The target is an XRE family transcriptional regulator from Bacillota, or possibly one domain of it: MSSTNYDTAKIKLERARQGKSIVQLAEEANLSPKTVIRIEHNKVIPRPQTVGKIAAALGKDIEEFIILETD

The starting binder is a nanobody: AVQLQASGGGFVQPGGSLRLSCAASGFTFSLGTMGWFRQAPGKEREFVSAIRGFDGTTYYADSVKGRFTISRDNSKNTVYLQMNSLRAEDTATYYCARTKRLLVRNPDEEAEYNVWGQGTQVTVSS

Computed backbone of the complex, before any changes:
């Protein structure tokens, strides 16, 4: 479980709390659904611009998804 | 490694004051939200206060509002909790912690914190 700069589990949870499908979030964020799936499953290290688009689509600040280092 | 060191606890009479310190090492202090929690014997750990790193916004549990003040000194990588008008029910081990993420909306939630200091004992007794 390698940590990344972004809390992708929180992205998935916030999308679910808003009742949005992956397709809906992808459309609102101007991303492919495949990109959203990969990010939510922690399969890629997303670019800051990509996380920024997701955060904007969720009505959240990108800072809410930034994980701070511990080591 | 990121480490937090809480200090400043002690024995005080009701109505007295103490200042707790939480010194951070191993990272840039100005990041994240720093919080104080406390735990009395036999009770659940509870939120006391927090300060958000990037804008200095402060948060307090209702039980301590008006009596406790949280502050920070970035030059010393230290957060302070000034505790005035202390009461017997403030007796507890106090822990400082830092959040996992840069911005949290619920700094009173223990699950938001992933770095924890050793506790410092505060005892308020007549």
């Amino acid at each position: 479980m390698s940590s990344t700069n972004y809390d992708t589990a929180k992205i998935k949870l916030e999308r679910a709390r808003q009742g949005k499908s992956i397709v809906q979030l992808a459309e609102e964020a101007n991303l492919s659904p495949k990109t959203v799936i990969r990010i939510e499953h922690n399969k890629v290290i997303p670019r800051p611009q990509t996380v920024g688009k997701i955060a904007a689509a969720l009505g959240k600040d990108i800072e809410e998804f930034i994980i701070l280092e511990t080591d | 490694a990121v480490q937090l060191q809480a200090s400043g606890g002690g024995f005080v009479q009701p109505g007295g004051s103490l200042r707790l310190s939480c010194a951070a090492s191993g990272f840039t202090f100005s990041l994240g939200t720093m919080g104080w929690f406390r735990q009395a014997p036999g009770k659940e750990r509870e939120f006391v206060s927090a300060i958000r790193g990037f804008d200095g916004t402060t948060y307090y549990a209702d039980s301590v509002k008006g009596r406790f003040t949280i502050s920070r000194d970035n030059s010393k990588n230290t957060v302070y909790l000034q505790m005035n008008s202390l009461r017997a029910e403030d007796t507890a081990t106090y822990y400082c912690a830092r959040t996992k993420r840069l911005l949290v909306r619920n700094p009173d939630e223990e699950a938001e914190y992933n770095v924890w200091g050793q506790g410092t004992q505060v005892t308020v007794s007549s």

Residues are numbered sequentially along each chain, not by an antibody scheme. Every structure and outcome here reflects a computed view of the interface rather than a laboratory measurement.

The site lies mostly near the target's C-terminus, where acidic D61, E63 and E64 lead into hydrophobic I66, I67 and L68, then E69 and T70. Target D7 and K10 sit alongside. The nanobody engages mainly through CDR3, whose K100, L102 and L103 form backbone hydrogen bonds with target L68, I66 and E63, respectively. All mutations are in the binder, and each variant is made from and compared with the best so far, called the working design.

Q: What does G32N/R101W do to the starting design?

A: It is predicted to weaken binding. R101 in CDR3 forms a salt bridge with target D7, while G32 in CDR1 grazes target L68. Tryptophan cannot keep that charge pairing, but the variant has no reliable modelled pose, and either mutation could be responsible.

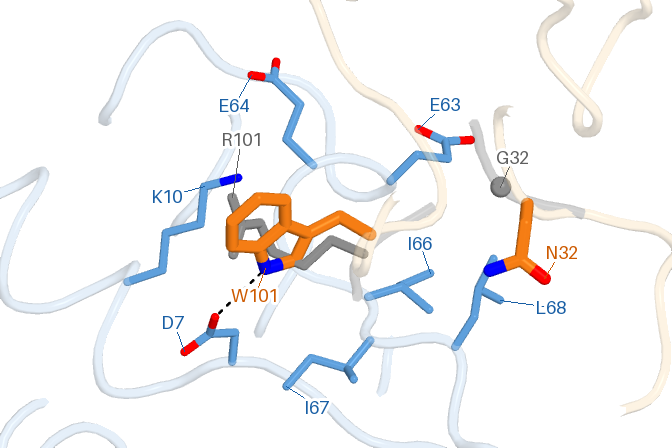
R101W and G32N near target D7, K10 and L68, with old side chains gray, new ones orange and target residues blue. Dashes in these pictures mark polar contacts in a single prediction; the description keeps to bonds found in a majority of the models.

Q: How does R98S/R101K/L102Y, all within CDR3, fare?

A: It is predicted to weaken binding greatly. R98 and L102 normally rest against target L68, and R98 also hydrogen bonds to the backbone of target E69. Serine may be too short and tyrosine too bulky, though no dependable pose emerges to confirm this.

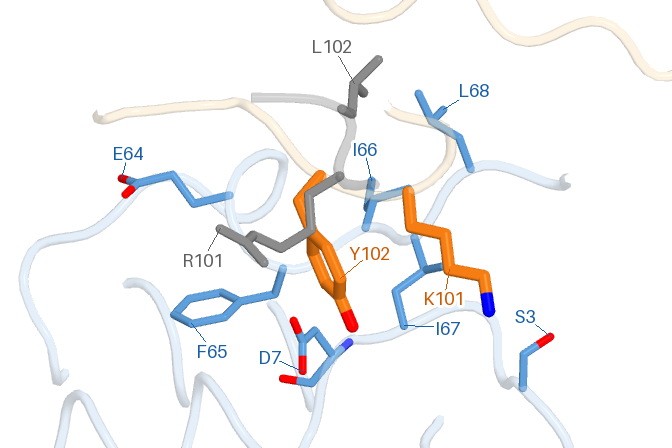
R101K and L102Y laid onto the working design's pose, near target D7, I66 and L68.

Q: What about F29V/K100R?

A: This pair is predicted to strengthen binding and becomes the working design. R100 keeps lysine's backbone hydrogen bond with target L68, adding a salt bridge to target D7 and packing against I67. Binder V2 loses its backbone bond to target T70. Arginine's longer reach plausibly helps, since CDR1 position 29 makes no steady contact, but the mutations are not tested separately.

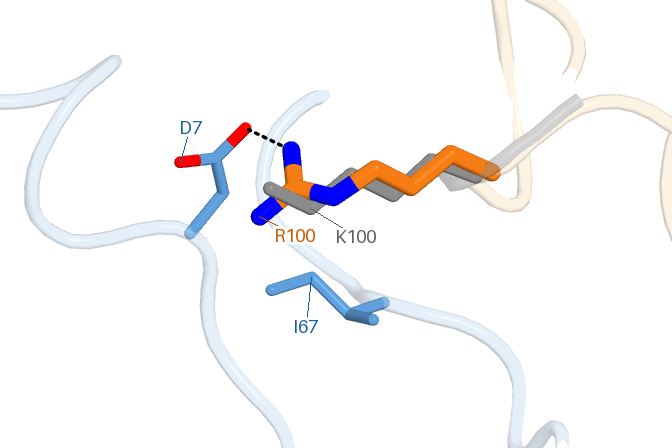
K100R beside target D7 and I67.

Q: What follows from L103Y/N114A in CDR3?

A: Binding is predicted to weaken sharply. L103 fits against target D61, E63 and E64, whereas N114 only brushes target T70. A larger ring might disturb leucine's fit, but the variant's placement is too uncertain to tell.

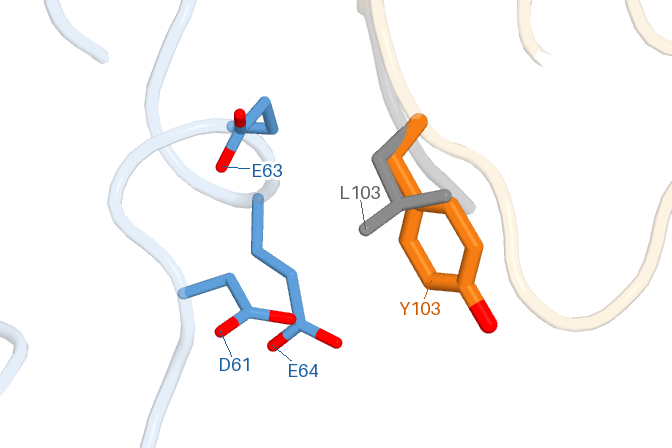
L103Y beside target D61, E63 and E64.

Q: Suppose the neighboring arginines change together, as R100I/R101E?

A: This is predicted to weaken binding greatly, leaving no trustworthy pose. Both arginines pair with target D7 in the working design. Removing their charges and placing a carboxylate near target D7 and E64 probably turns attraction into repulsion.

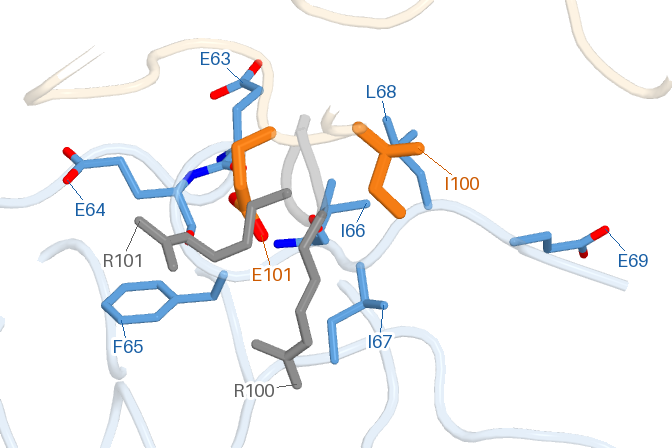
R100I and R101E superimposed on the working design's pose, near target E64, I67 and L68.

Q: How does R101Y/E109L/N114A compare?

A: It is predicted to strengthen binding greatly, and all three mutations carry forward. Y101 hydrogen bonds to target D7 and lies against K10, E64 and I67, removing a positive charge close to K10. That relief may contribute, as may new packing of binder V115 on target T70, although R100 loses its salt bridge and packing. Positions 109 and 114 make little or no contact before or after, so their share is unknown.

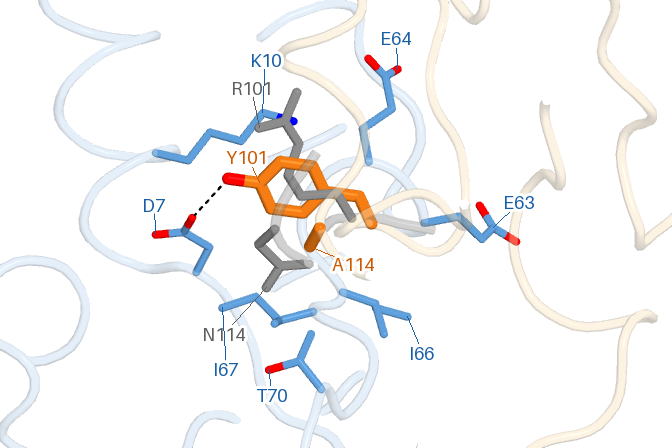
R101Y and N114A with target D7, K10, I67 and T70.

Q: What happens with R100F/Y101I/L102T?

A: Binding is predicted to weaken severely, and the complex cannot be placed with confidence. Isoleucine cannot make tyrosine's hydrogen bond to target D7, and threonine offers less hydrophobic surface to target I66 and L68. With three adjacent changes, the cause stays open.

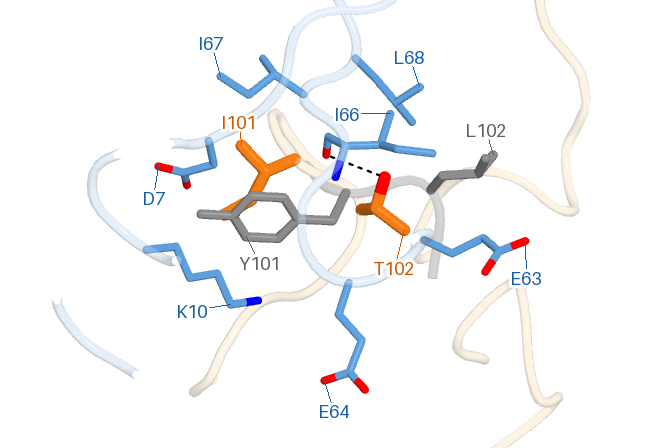
Y101I and L102T near target D7, I66 and L68.

Q: And L31N/R98G/L102V?

A: These are predicted to weaken binding greatly. V102 keeps leucine's partners, CDR1 position 31 still skims target L68, and binder F27 gains packing there. Glycine, however, loses R98's hold on target L68 and the E69 backbone, making it the likeliest cause.

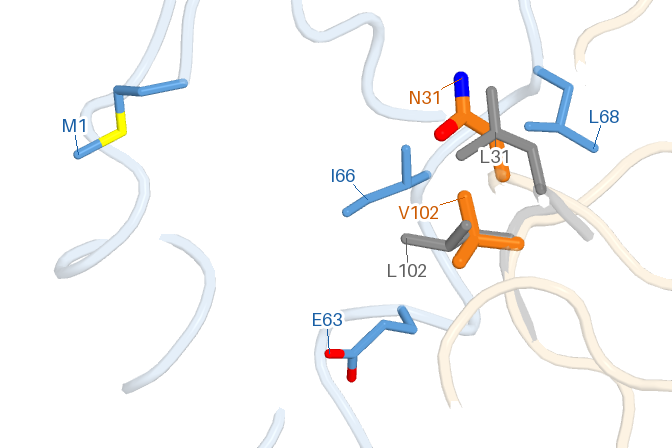
L102V and L31N with target M1, E63, I66 and L68.

Q: What is the effect of R100L/Y101I?

A: It is predicted to weaken binding. L100 retains the backbone bond to target L68 and adds packing on I67, but I101 gives up tyrosine's contacts with target D7 and K10. Neither position now engages D7, which may outweigh new packing by binder V2 and L31.

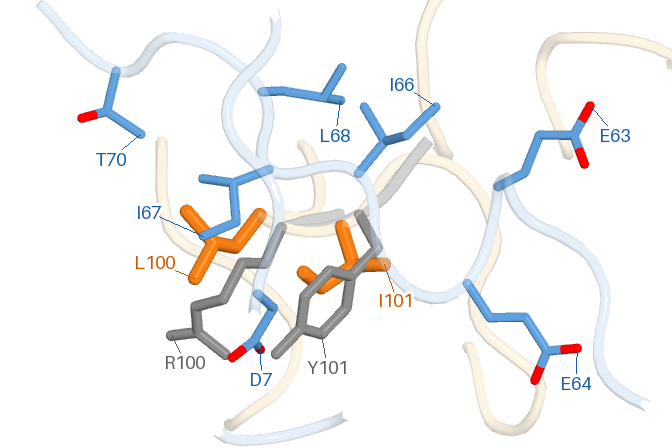
R100L and Y101I near target D7, E64, I67 and L68.

Q: Where does R98S/Y101F lead?

A: It is predicted to weaken binding markedly, with no reliable pose. Phenylalanine lacks tyrosine's hydroxyl for bonding to target D7, and serine probably cannot reach target L68 and E69. Every replacement of R98 so far accompanies a large loss, though always alongside other mutations.

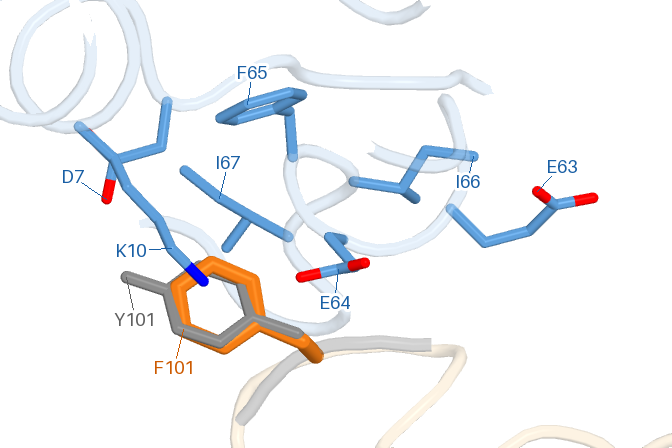
Y101F among target D7, K10, E64 and I67.

Q: Farther along CDR3, what does R105H/V115S do?

A: The pair is predicted to weaken binding. Histidine trades arginine's salt bridges with target D61 and E64 for a hydrogen bond to E64, while serine hardly reaches target T70, where valine packs. Either loss could matter.

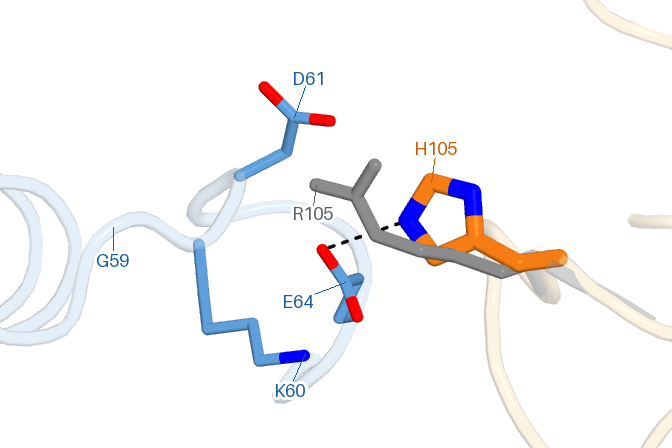
R105H near target K60, D61 and E64.

Q: How does F54S/Y101I turn out?

A: It is predicted to strengthen binding and becomes the working design. I101 loses tyrosine's hydrogen bond but packs against target D7, E64 and I67, and binder R100 regains its salt bridge to D7. Isoleucine may therefore suit this spot when arginine sits next door, unlike in R100L/Y101I. Position 54 in CDR2 has no steady contact, yet an indirect contribution remains possible.

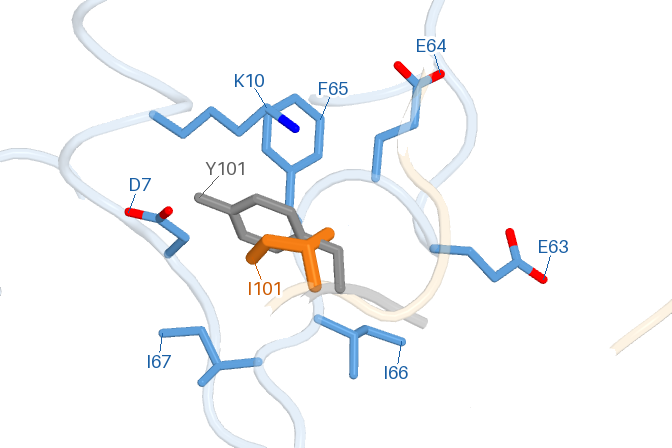
Y101I beside target D7, K10, E64 and I67.

Q: What comes of R100M/V115L?

A: Binding is predicted to weaken greatly. Methionine preserves the backbone bond with target L68 but has no charge to offer target D7. L115, although larger than valine, only grazes target T70. Lost charge pairing and poorer fit may both contribute.

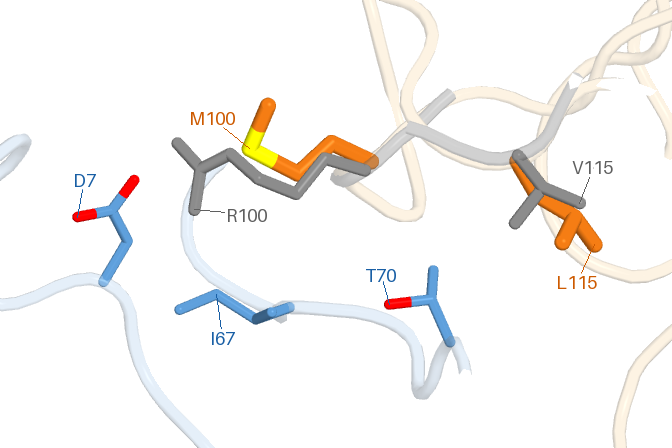
R100M and V115L with target D7, I67 and T70.

Q: What if two CDR3 residues trade places, as T99I/I101T?

A: The swap is predicted to weaken binding substantially. Position 99 stays at the fringe of target L68, while T101 touches target E64 and I66 but loses D7 and I67. A small polar residue may fill this space poorly. New polar contacts appear elsewhere, including a salt bridge from binder E112 to target K10, so contacts explain the result only partly.

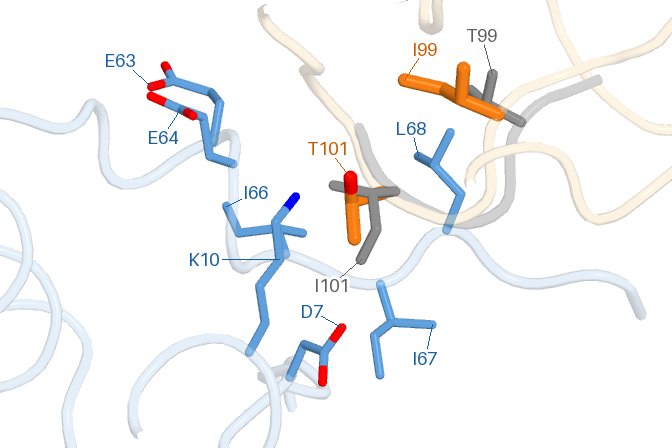
T99I and I101T near target E64, I66, I67 and L68.

Q: How about R100M/L102W?

A: It is predicted to weaken binding severely, and the pose becomes uncertain. Methionine again removes the charge facing target D7, and tryptophan may crowd leucine's place among target E63, I66 and L68.

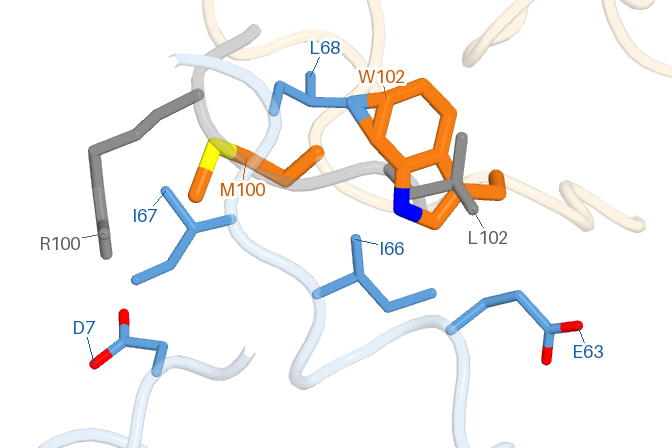
R100M and L102W beside target D7, E63, I66 and L68.

Q: What do the tyrosines of I101Y/L103Y bring?

A: They are predicted to weaken binding. Y101 recovers its hydrogen bond to target D7, but R100 again loses its salt bridge, suggesting that these binder residues compete for the aspartate. Y103 keeps the backbone bond to target E63 while losing leucine's contact with D61.

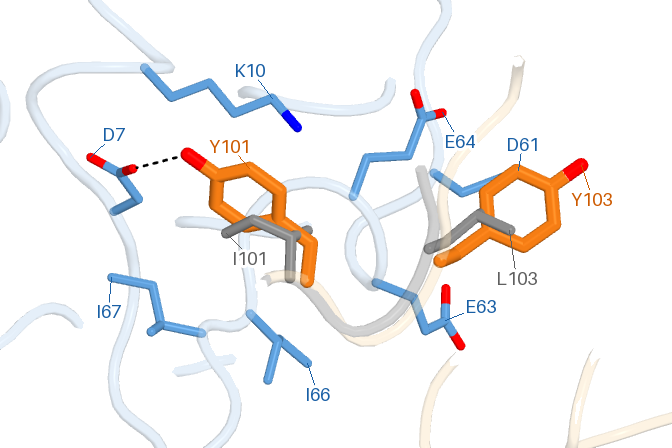
I101Y and L103Y with target D7, D61, E63 and E64.

Q: What results from L102T/R105H?

A: Binding is predicted to weaken greatly, without a dependable pose to inspect. Threonine probably covers target I66 and L68 less well than leucine, and a mostly neutral histidine is unlikely to replace R105's salt bridge with target E64.

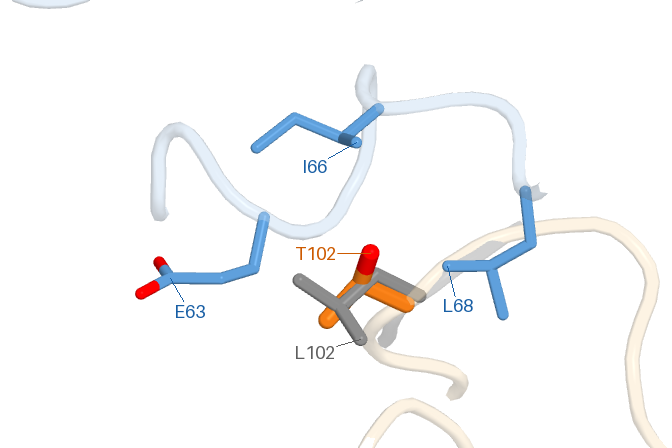
L102T facing target E63, I66 and L68.

Q: How does L102E/L103Y fare?

A: It is predicted to weaken binding sharply. Both positions keep their backbone bonds, but E102 loses target L68, Y103 loses target D61, and binder R105 stops packing against target E64. A carboxylate between the target's hydrophobic I66 and acidic E63 is plausibly a poor match for both.

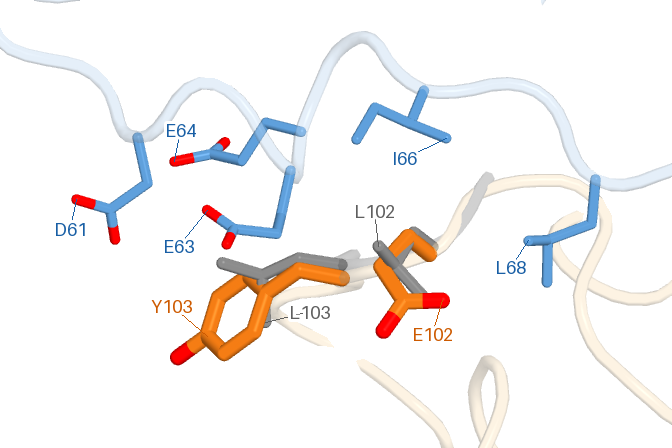
L102E and L103Y near target D61, E63, I66 and L68.

The best design overall carries F29V/F54S/K100R/R101I/E109L/N114A and is predicted to bind far more strongly than the start: AVQLQASGGGFVQPGGSLRLSCAASGFTVSLGTMGWFRQAPGKEREFVSAIRGSDGTTYYADSVKGRFTISRDNSKNTVYLQMNSLRAEDTATYYCARTRILLVRNPDLEAEYAVWGQGTQVTVSS

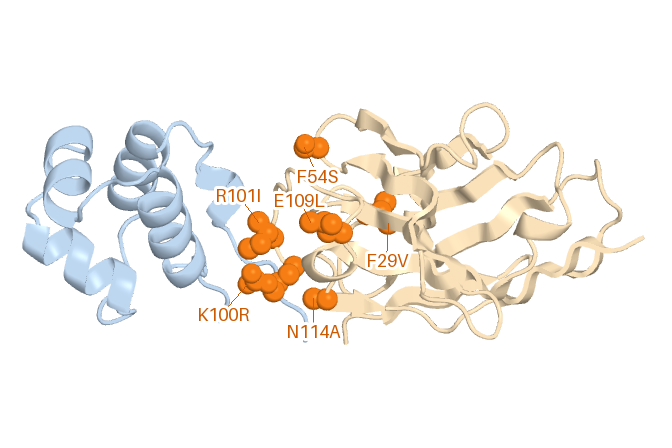
The whole final complex, with the target pale blue, the binder pale orange and side chains that differ from the start as orange spheres.

Against this target, the predictions favor a CDR3 whose positions 100, 102 and 103 pair with the backbone of target L68, I66 and E63. Those bonds persist in some poorer variants, so side chains appear to matter too. Arginine is favored at binder 98 for target L68 and E69, at 100 for target D7, and at 105 for target E64. Medium-sized hydrophobic residues supply the packing: I101 against target I67, provided R100 is beside it, L102 against target I66 and L68, L103 along target D61, E63 and E64, and V115 on target T70.

Because the mutations come in groups, these preferences are inferences, and the value of those away from the interface is unresolved. The predictions disfavor removing the arginines at binder 98, 100 and 105, leaving target D7 without a polar partner, putting acidic or small polar residues at binder 101 or 102, and replacing the leucines at 102 and 103 with bulky aromatic rings.